The binder covers a surface of the cobalamin biosynthesis protein CbiX, from Myxococcia, formed by two helices, a strand and neighboring loops. Alanines, leucines and prolines lie there among glutamates and arginines, facing the two helices of a 77-residue minibinder. All structures and outcomes described here are computed rather than measured.

Target sequence: MRRPRPGAPGSGQHRVKRAILLVDHGSRRAEANAQLGALAERVRLRRPEVVVELAHLELVEPTLTQGIEACVEAGAEEIAVVPYFLGPGRHTQEDIPRQIDDARARHPGVVFRIGEPLGLHDRLIDALLERADEAS

Starting binder: NREAEIRYAAEIYEAIRRQVREMYEDFLARGLSPREASDIIKRVIRRRLRRLALIFEDPEVFEELERKVYELLDGLR

Predicted starting complex, target first:
Amino acid sequence: MRRPRPGAPGSGQHRVKRAILLVDHGSRRAEANAQLGALAERVRLRRPEVVVELAHLELVEPTLTQGIEACVEAGAEEIAVVPYFLGPGRHTQEDIPRQIDDARARHPGVVFRIGEPLGLHDRLIDALLERADEAS
Amino acid sequence: NREAEIRYAAEIYEAIRRQVREMYEDFLARGLSPREASDIIKRVIRRRLRRLALIFEDPEVFEELERKVYELLDGLR
Repeated sequence: MRRPRPGAPGSGQHRVKRAILLVDHGSRRAEANAQLGALAERVRLRRPEVVVELAHLELVEPTLTQGIEACVEAGAEEIAVVPYFLGPGRHTQEDIPRQIDDARARHPGVVFRIGEPLGLHDRLIDALLERADEAS
Repeated sequence: NREAEIRYAAEIYEAIRRQVREMYEDFLARGLSPREASDIIKRVIRRRLRRLALIFEDPEVFEELERKVYELLDGLR
């Protein structure tokens, strides 16, 4: 079975098929890994036109490579790799970029973008304050 | 609770229906045959189902969602 080709000819306006690949570290705790899956479902509900896949860097499948292949299989022409990490570190500064460089070589017709970790995003701060208010 | 999960499952099912339709239209527009498109969609959606099994607390709610999704997939050409 052949995958859909990026940029394949078509009549009229072809919209670029975009994917979000959610990436966390991976855990030996099954409930932690299930949480990334639950997050992916919430993202899919808000962006039904976008391919959403997930990956774990270590310990469990799907691996980052497997997540990338799942995006390509689903027809993605652009993949936004979004680290589900609170801050920068070796994974976001070294491991993910290295593996995405390898993926670019395997999929030259696919555009890969790497997002920043959530970090000090204003909406994360809002959520933190809300949790603090609930802790009465 | 079970009622909240039932409503969540219904939302997920409708999202899956939309995903299936959009993938099918996209793949045909890109030149895949109906059979090729259906085979890919089944693999993608079955993978999503395996992850969904991990996030539902009530197995009966998940099993009903799963049954509806398989019916949807069986309807693909």

Each round makes one or more swaps in the template, the best binder so far, and is judged against it.

## Round 1

Phe27 to Leu, Arg51 to Leu and Ile55 to Leu are together expected to hurt badly. In the template, Phe27 rests on the target's Pro4 and Ala74, Arg51 on its Leu54, and Ile55 on its Ala34, Ala38 and Glu41. The variant has no reliable placement, and blame cannot be divided.

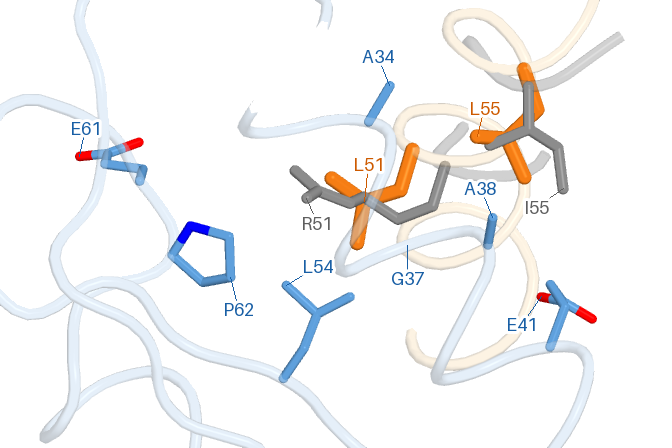
Ile55 to Leu and Arg51 to Leu near target Ala34, Ala38, Glu41 and Leu54, with old side chains gray, new ones orange and target residues blue. The close-ups each come from a single predicted structure, whose polar contacts are dashed; only those that persist from model to model count as bonds in the text.

## Round 2

A large setback is expected from Asp26 to Thr, Arg30 to Glu and Arg51 to Lys. Arg30, late in the first helix, hydrogen-bonds to the target's Gly75 backbone and forms a salt bridge with its Glu77. A glutamate would plausibly repel that partner, though no dependable pose emerges to show it.

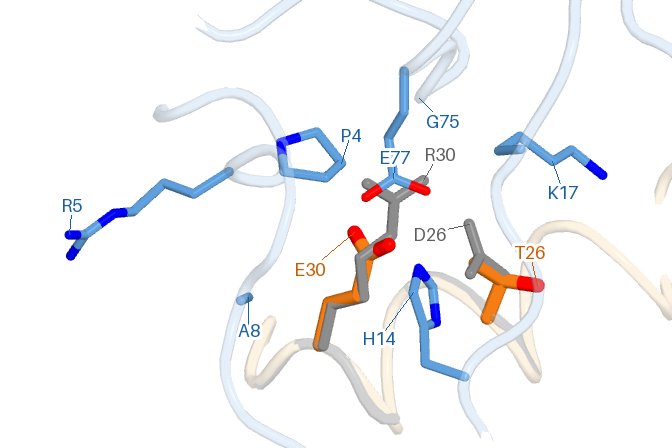
Arg30 to Glu and Asp26 to Thr, overlaid on the template pose near target His14, Gly75 and Glu77.

## Round 3

Leu52 to Tyr, in the second helix, is expected to hurt. Tyrosine keeps leucine's packing on the target's Glu41 and adds hydrogen bonds to its Glu41 and Arg44. These contacts do not explain the loss.

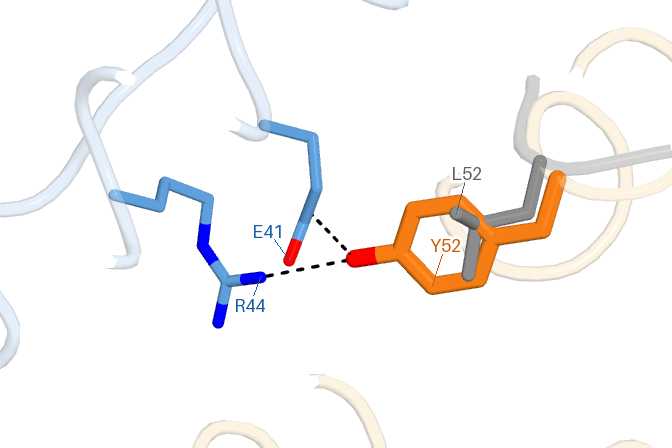
Leu52 to Tyr beside target Glu41 and Arg44.

## Round 4

Ala15 to Val with Arg47 to His is expected to hurt greatly. Valine sits more fully against the target's Leu45, but histidine loses arginine's salt bridges to target Glu53 and Glu73 and its packing on Ala70. Shorter and mostly uncharged, it probably cannot link the two acids.

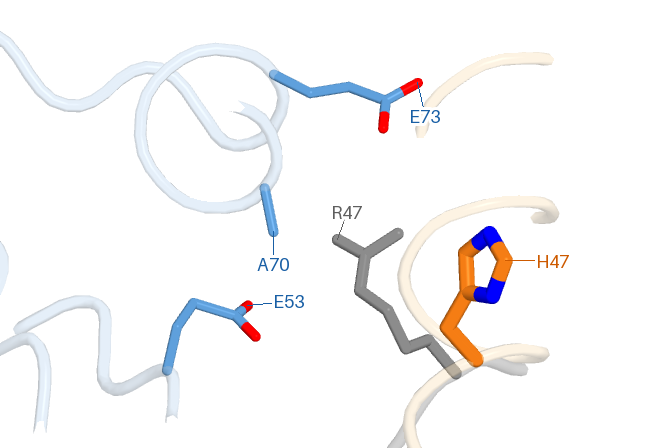
Arg47 to His with target Glu53, Ala70 and Glu73.

## Round 5

On its own, Ile55 to Lys is expected to hurt severely, and the binder's position becomes uncertain. Isoleucine lies against Ala34, Ala38 and Glu41 on a target helix. This largely nonpolar patch probably suits a branched hydrocarbon better than a flexible, charged chain.

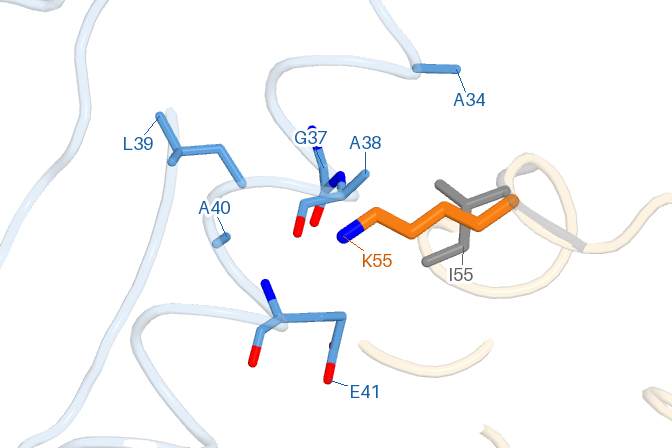
Ile55 to Lys, overlaid on the template pose near target Ala34, Ala38 and Glu41.

## Round 6

Combining Ile12 to Phe with Arg51 to Met is expected to hurt. Phenylalanine reaches the target's Glu41, and methionine keeps the contact with its Leu54, but binder Tyr8 comes off target Leu45. The larger ring may disturb the first helix, although neither swap is isolated.

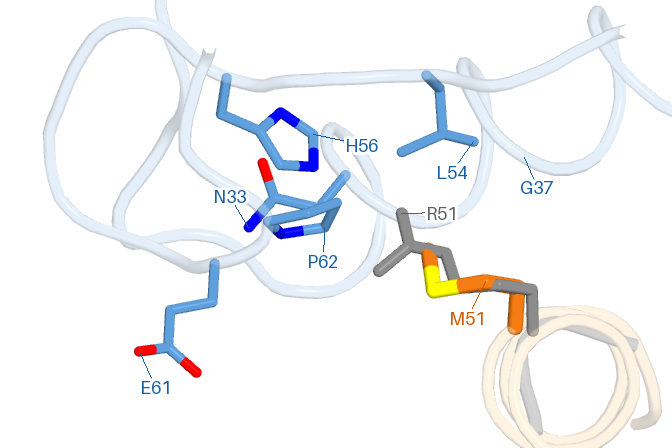
Arg51 to Met near target Leu54 and Pro62.

## Round 7

Arg48 to His is expected to hurt heavily. Arginine packs against the target's Glu41 and Arg44 and forms a salt bridge with Glu41, which may outweigh sitting near a like charge. With histidine, no trustworthy complex forms.

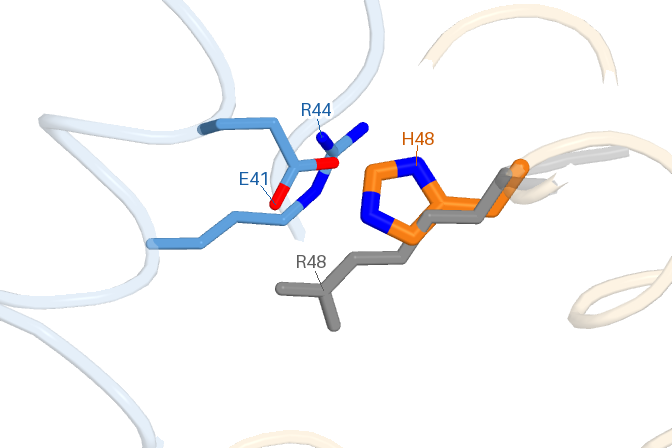
Arg48 to His, overlaid on the template pose beside target Glu41 and Arg44.

## Round 8

Ile12 to His, Arg30 to Tyr and Arg43 to Ser are jointly expected to hurt badly, leaving the pose unresolved. Ile12 only grazes the target, but the two arginines form salt bridges with its Glu77 and Glu73, respectively. Removing both charges is a likely cause.

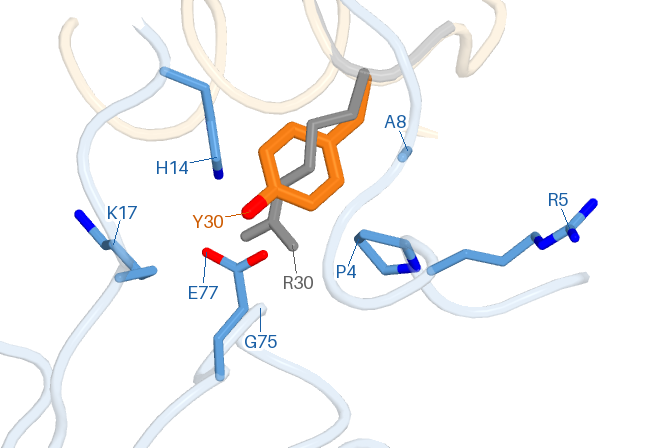
Arg30 to Tyr, overlaid on the template pose near target His14, Gly75 and Glu77.

## Round 9

The pair Met23 to Tyr and Arg47 to Phe is expected to hurt greatly. No convincing placement remains. Tyrosine may crowd the target's Ala74, where methionine rests, and phenylalanine cannot form salt bridges with its Glu53 and Glu73.

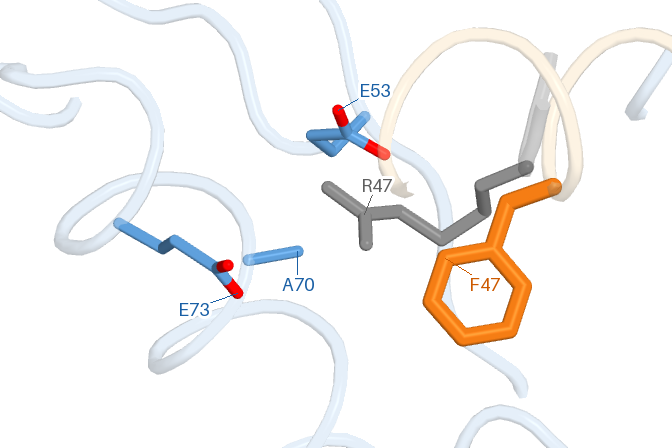
Arg47 to Phe with target Glu53, Ala70 and Glu73.

## Round 10

With Glu11 to Gln and Arg30 to Leu, a large loss is expected, and the model settles on no firm pose. Glu11 merely brushes the target's Leu45. The likelier problem is that leucine's side chain offers neither a hydrogen bond to target Gly75 nor a charge for Glu77.

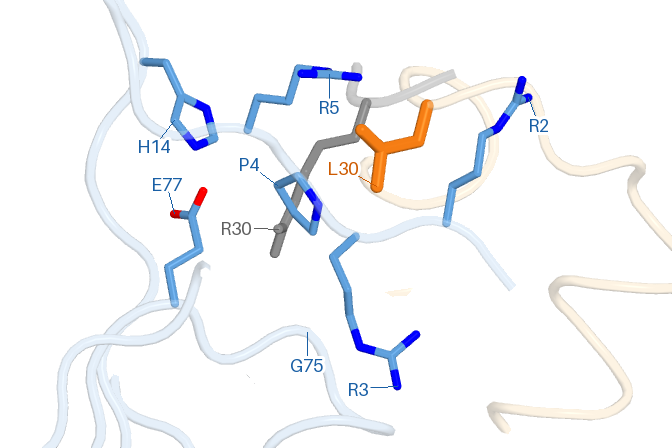
Arg30 to Leu near target Pro4, His14, Gly75 and Glu77.

## Round 11

Arg18 to Ile, in the first helix, is expected to help. Both residues lie on the target's Pro48, whose nonpolar ring plausibly prefers isoleucine. Binder Glu22 also gains contact with target Glu49, and binder Val44 with target Glu73. This variant becomes the template.

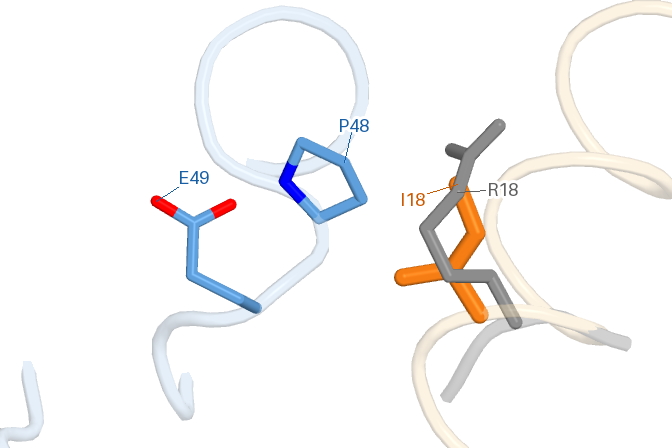
Arg18 to Ile beside target Pro48 and Glu49.

## Round 12

Ile18 to Met, Phe27 to Tyr and Arg30 to Tyr are expected to hurt severely as a set. They alter the packing on the target's Pro48 and Ala74 and remove the charge facing its Glu77. Without a credible pose, their effects cannot be separated.

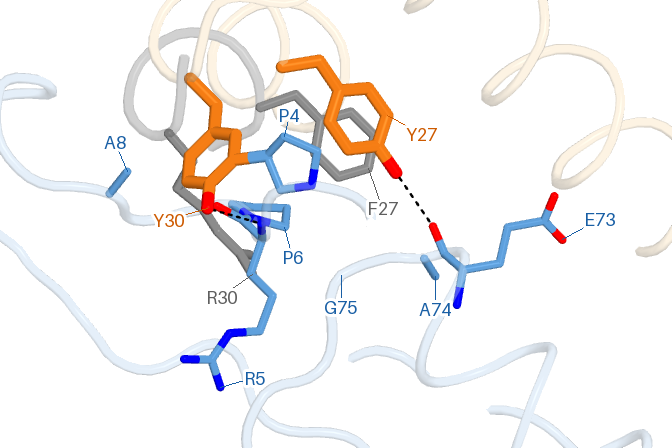
Arg30 to Tyr and Phe27 to Tyr near target Pro4, Ala74 and Gly75.

## Round 13

Arg51 to Gln with Arg77 to Gln is expected to help. In the current template, Arg51 forms a salt bridge with the target's Glu53 but sits near its positively charged Arg44. Glutamine gives up the bridge, keeps the packing on target Leu54 and hydrogen-bonds to Arg44, plausibly replacing repulsion with attraction. Binder position 77 makes no lasting contact either way, and binder Phe27 and Arg30 leave target Pro4. Both swaps carry forward.

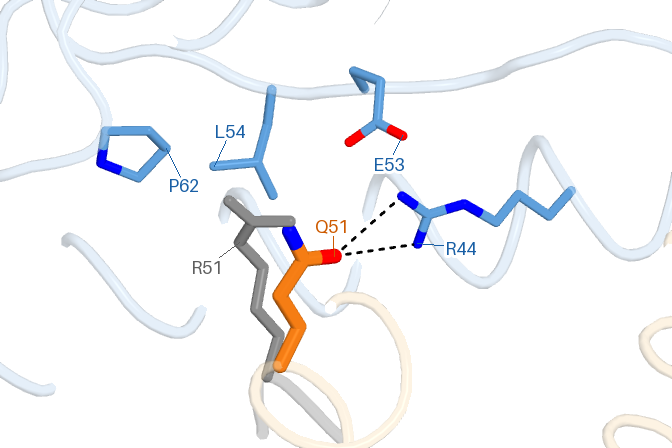
Arg51 to Gln among target Arg44, Glu53 and Leu54.

## Round 14

Glu11 to Lys is expected to make little difference. Both side chains lie against the target's Leu45, suggesting that their hydrocarbon stems matter more than their charges. The template keeps glutamate.

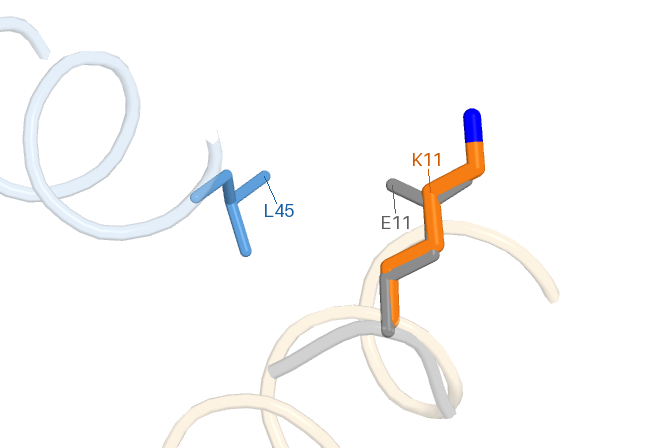
Glu11 to Lys beside target Leu45.

## Round 15

Arg48 to His, now in the newer template, is expected to hurt, though less than before. Histidine hydrogen-bonds to the target's Arg44 and Glu53 but loses the salt bridge to its Glu41. Binder Met23 and Ile55 also lose contact with target Ala74 and Glu41, respectively, and new packing along the first helix apparently fails to compensate.

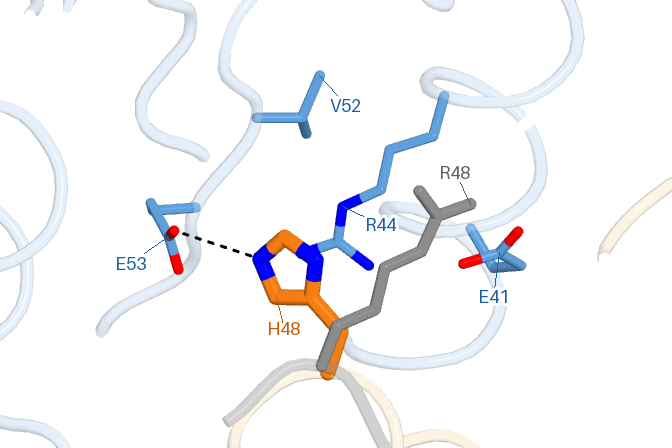
Arg48 to His among target Glu41, Arg44 and Glu53.

## Round 16

Together, Ile18 to Leu, Asp26 to Asn and Arg48 to Lys are expected to hurt badly. Each is conservative, yet the binder finds no secure position. Changed shape against the target's Pro48, or shorter reach toward its Glu41, could be responsible.

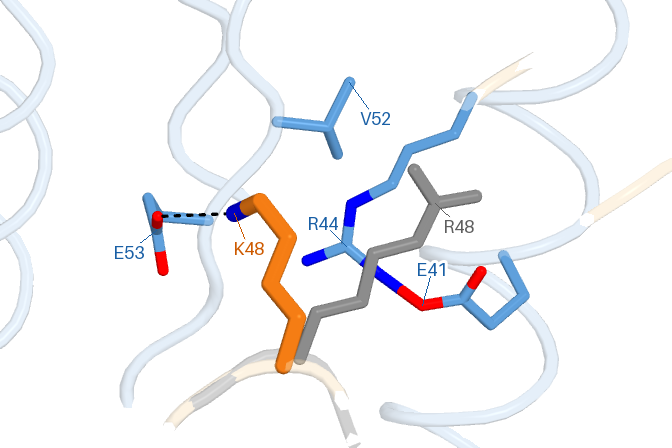
Arg48 to Lys near target Glu41, Arg44 and Glu53.

## Round 17

Glu22 to Lys plus Arg47 to Glu is expected to hurt greatly. Lysine loosens the contact with the target's Glu49. Glutamate at 47 loses both salt bridges and holds no steady contact, as might be expected of an acid facing target Glu53 and Glu73.

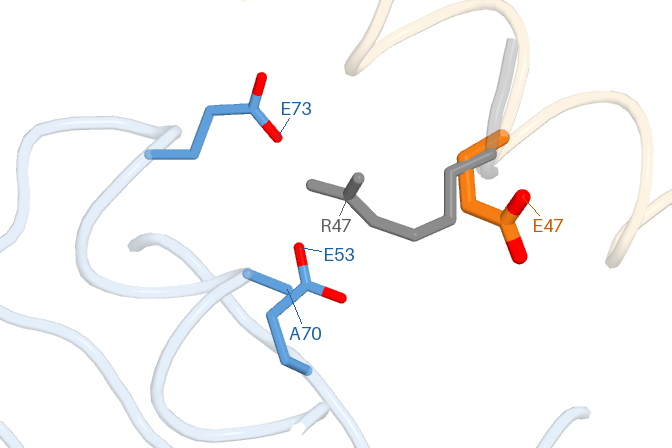
Arg47 to Glu with target Glu53, Ala70 and Glu73.

## Round 18

Little change is expected from Glu22 to Val with Asp26 to Asn. Valine preserves the packing on the target's Glu49, while asparagine, like aspartate, only skims its Arg15 and Lys17. Neither acid seems essential, and the template stays as it is.

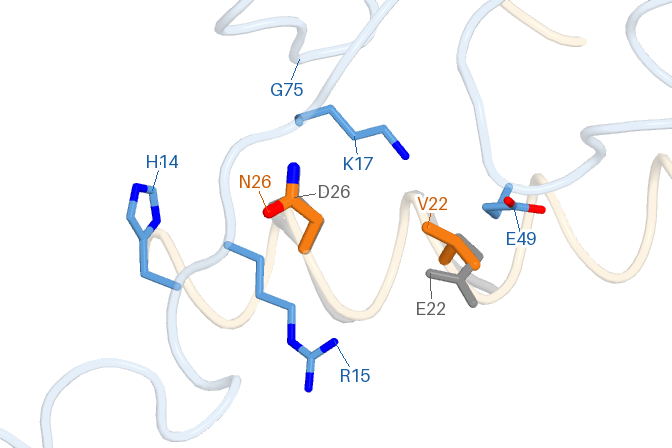
Glu22 to Val and Asp26 to Asn near target Arg15, Lys17 and Glu49.

## Round 19

Arg30 to Lys, Leu54 to Ala and Phe56 to Met are expected to help. Lysine gives up contact with the target's His14, keeps the hydrogen bond to its Gly75 backbone and makes a salt bridge to Glu77 that arginine no longer holds in this template. Binder position 54 still just grazes target Ala34, and 56 stays clear, while binder Ile55 gains packing on Ala34. The salt bridge may contribute, but no swap is tested alone. All three are kept.

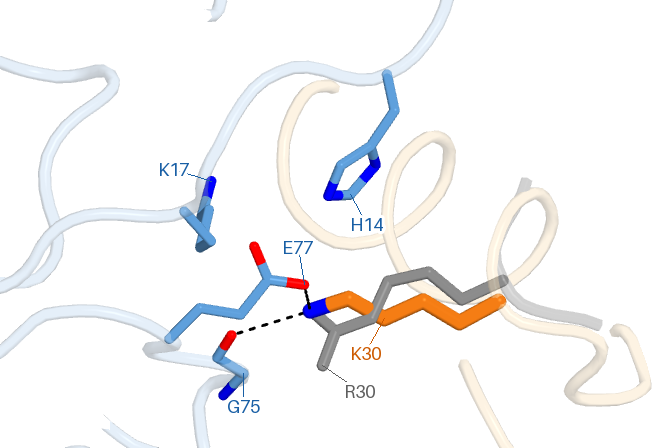
Arg30 to Lys near target His14, Gly75 and Glu77.

## What the target wants

The round 19 design is the best overall, with a confidently modelled interface and a large predicted gain over the start. It carries Ile18, Lys30, Gln51, Ala54, Met56 and Gln77.

Final binder: NREAEIRYAAEIYEAIRIQVREMYEDFLAKGLSPREASDIIKRVIRRRLRQLAAIMEDPEVFEELERKVYELLDGLQ

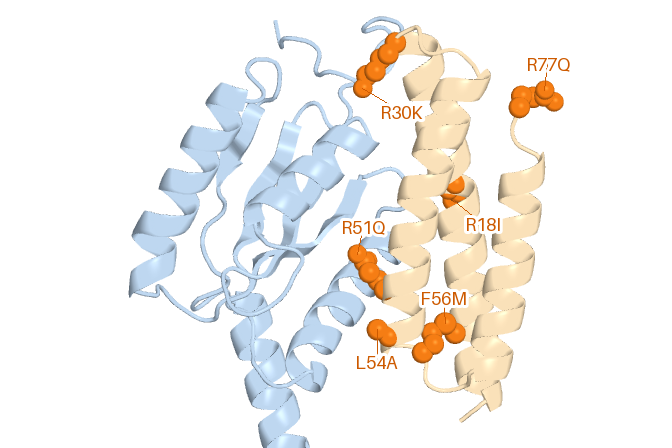
The final complex, with the target pale blue, the binder pale orange and side chains that differ from the start as orange spheres.

The predictions favor positive side chains facing the target's glutamates: Arg47 between Glu53 and Glu73, Arg48 at Glu41, Arg43 at Glu73, and Lys30 at Glu77 and the Gly75 backbone. Only Arg48 among these is tested in isolation. Beside the target's Arg44, they favor a neutral hydrogen-bonding residue, as with binder Gln51.

They also favor nonpolar packing, with binder Ile18 on target Pro48, Met23 and Phe27 on target Ala74, Leu52 against target Glu41, and Ile55 on target Ala34 and Ala38. Binder positions 11, 22 and 26 appear tolerant. The changes to avoid are lysine at 55, tyrosine at 52, histidine at 48 and, on the evidence of combined swaps, loss of the positive charge at 30 or 47.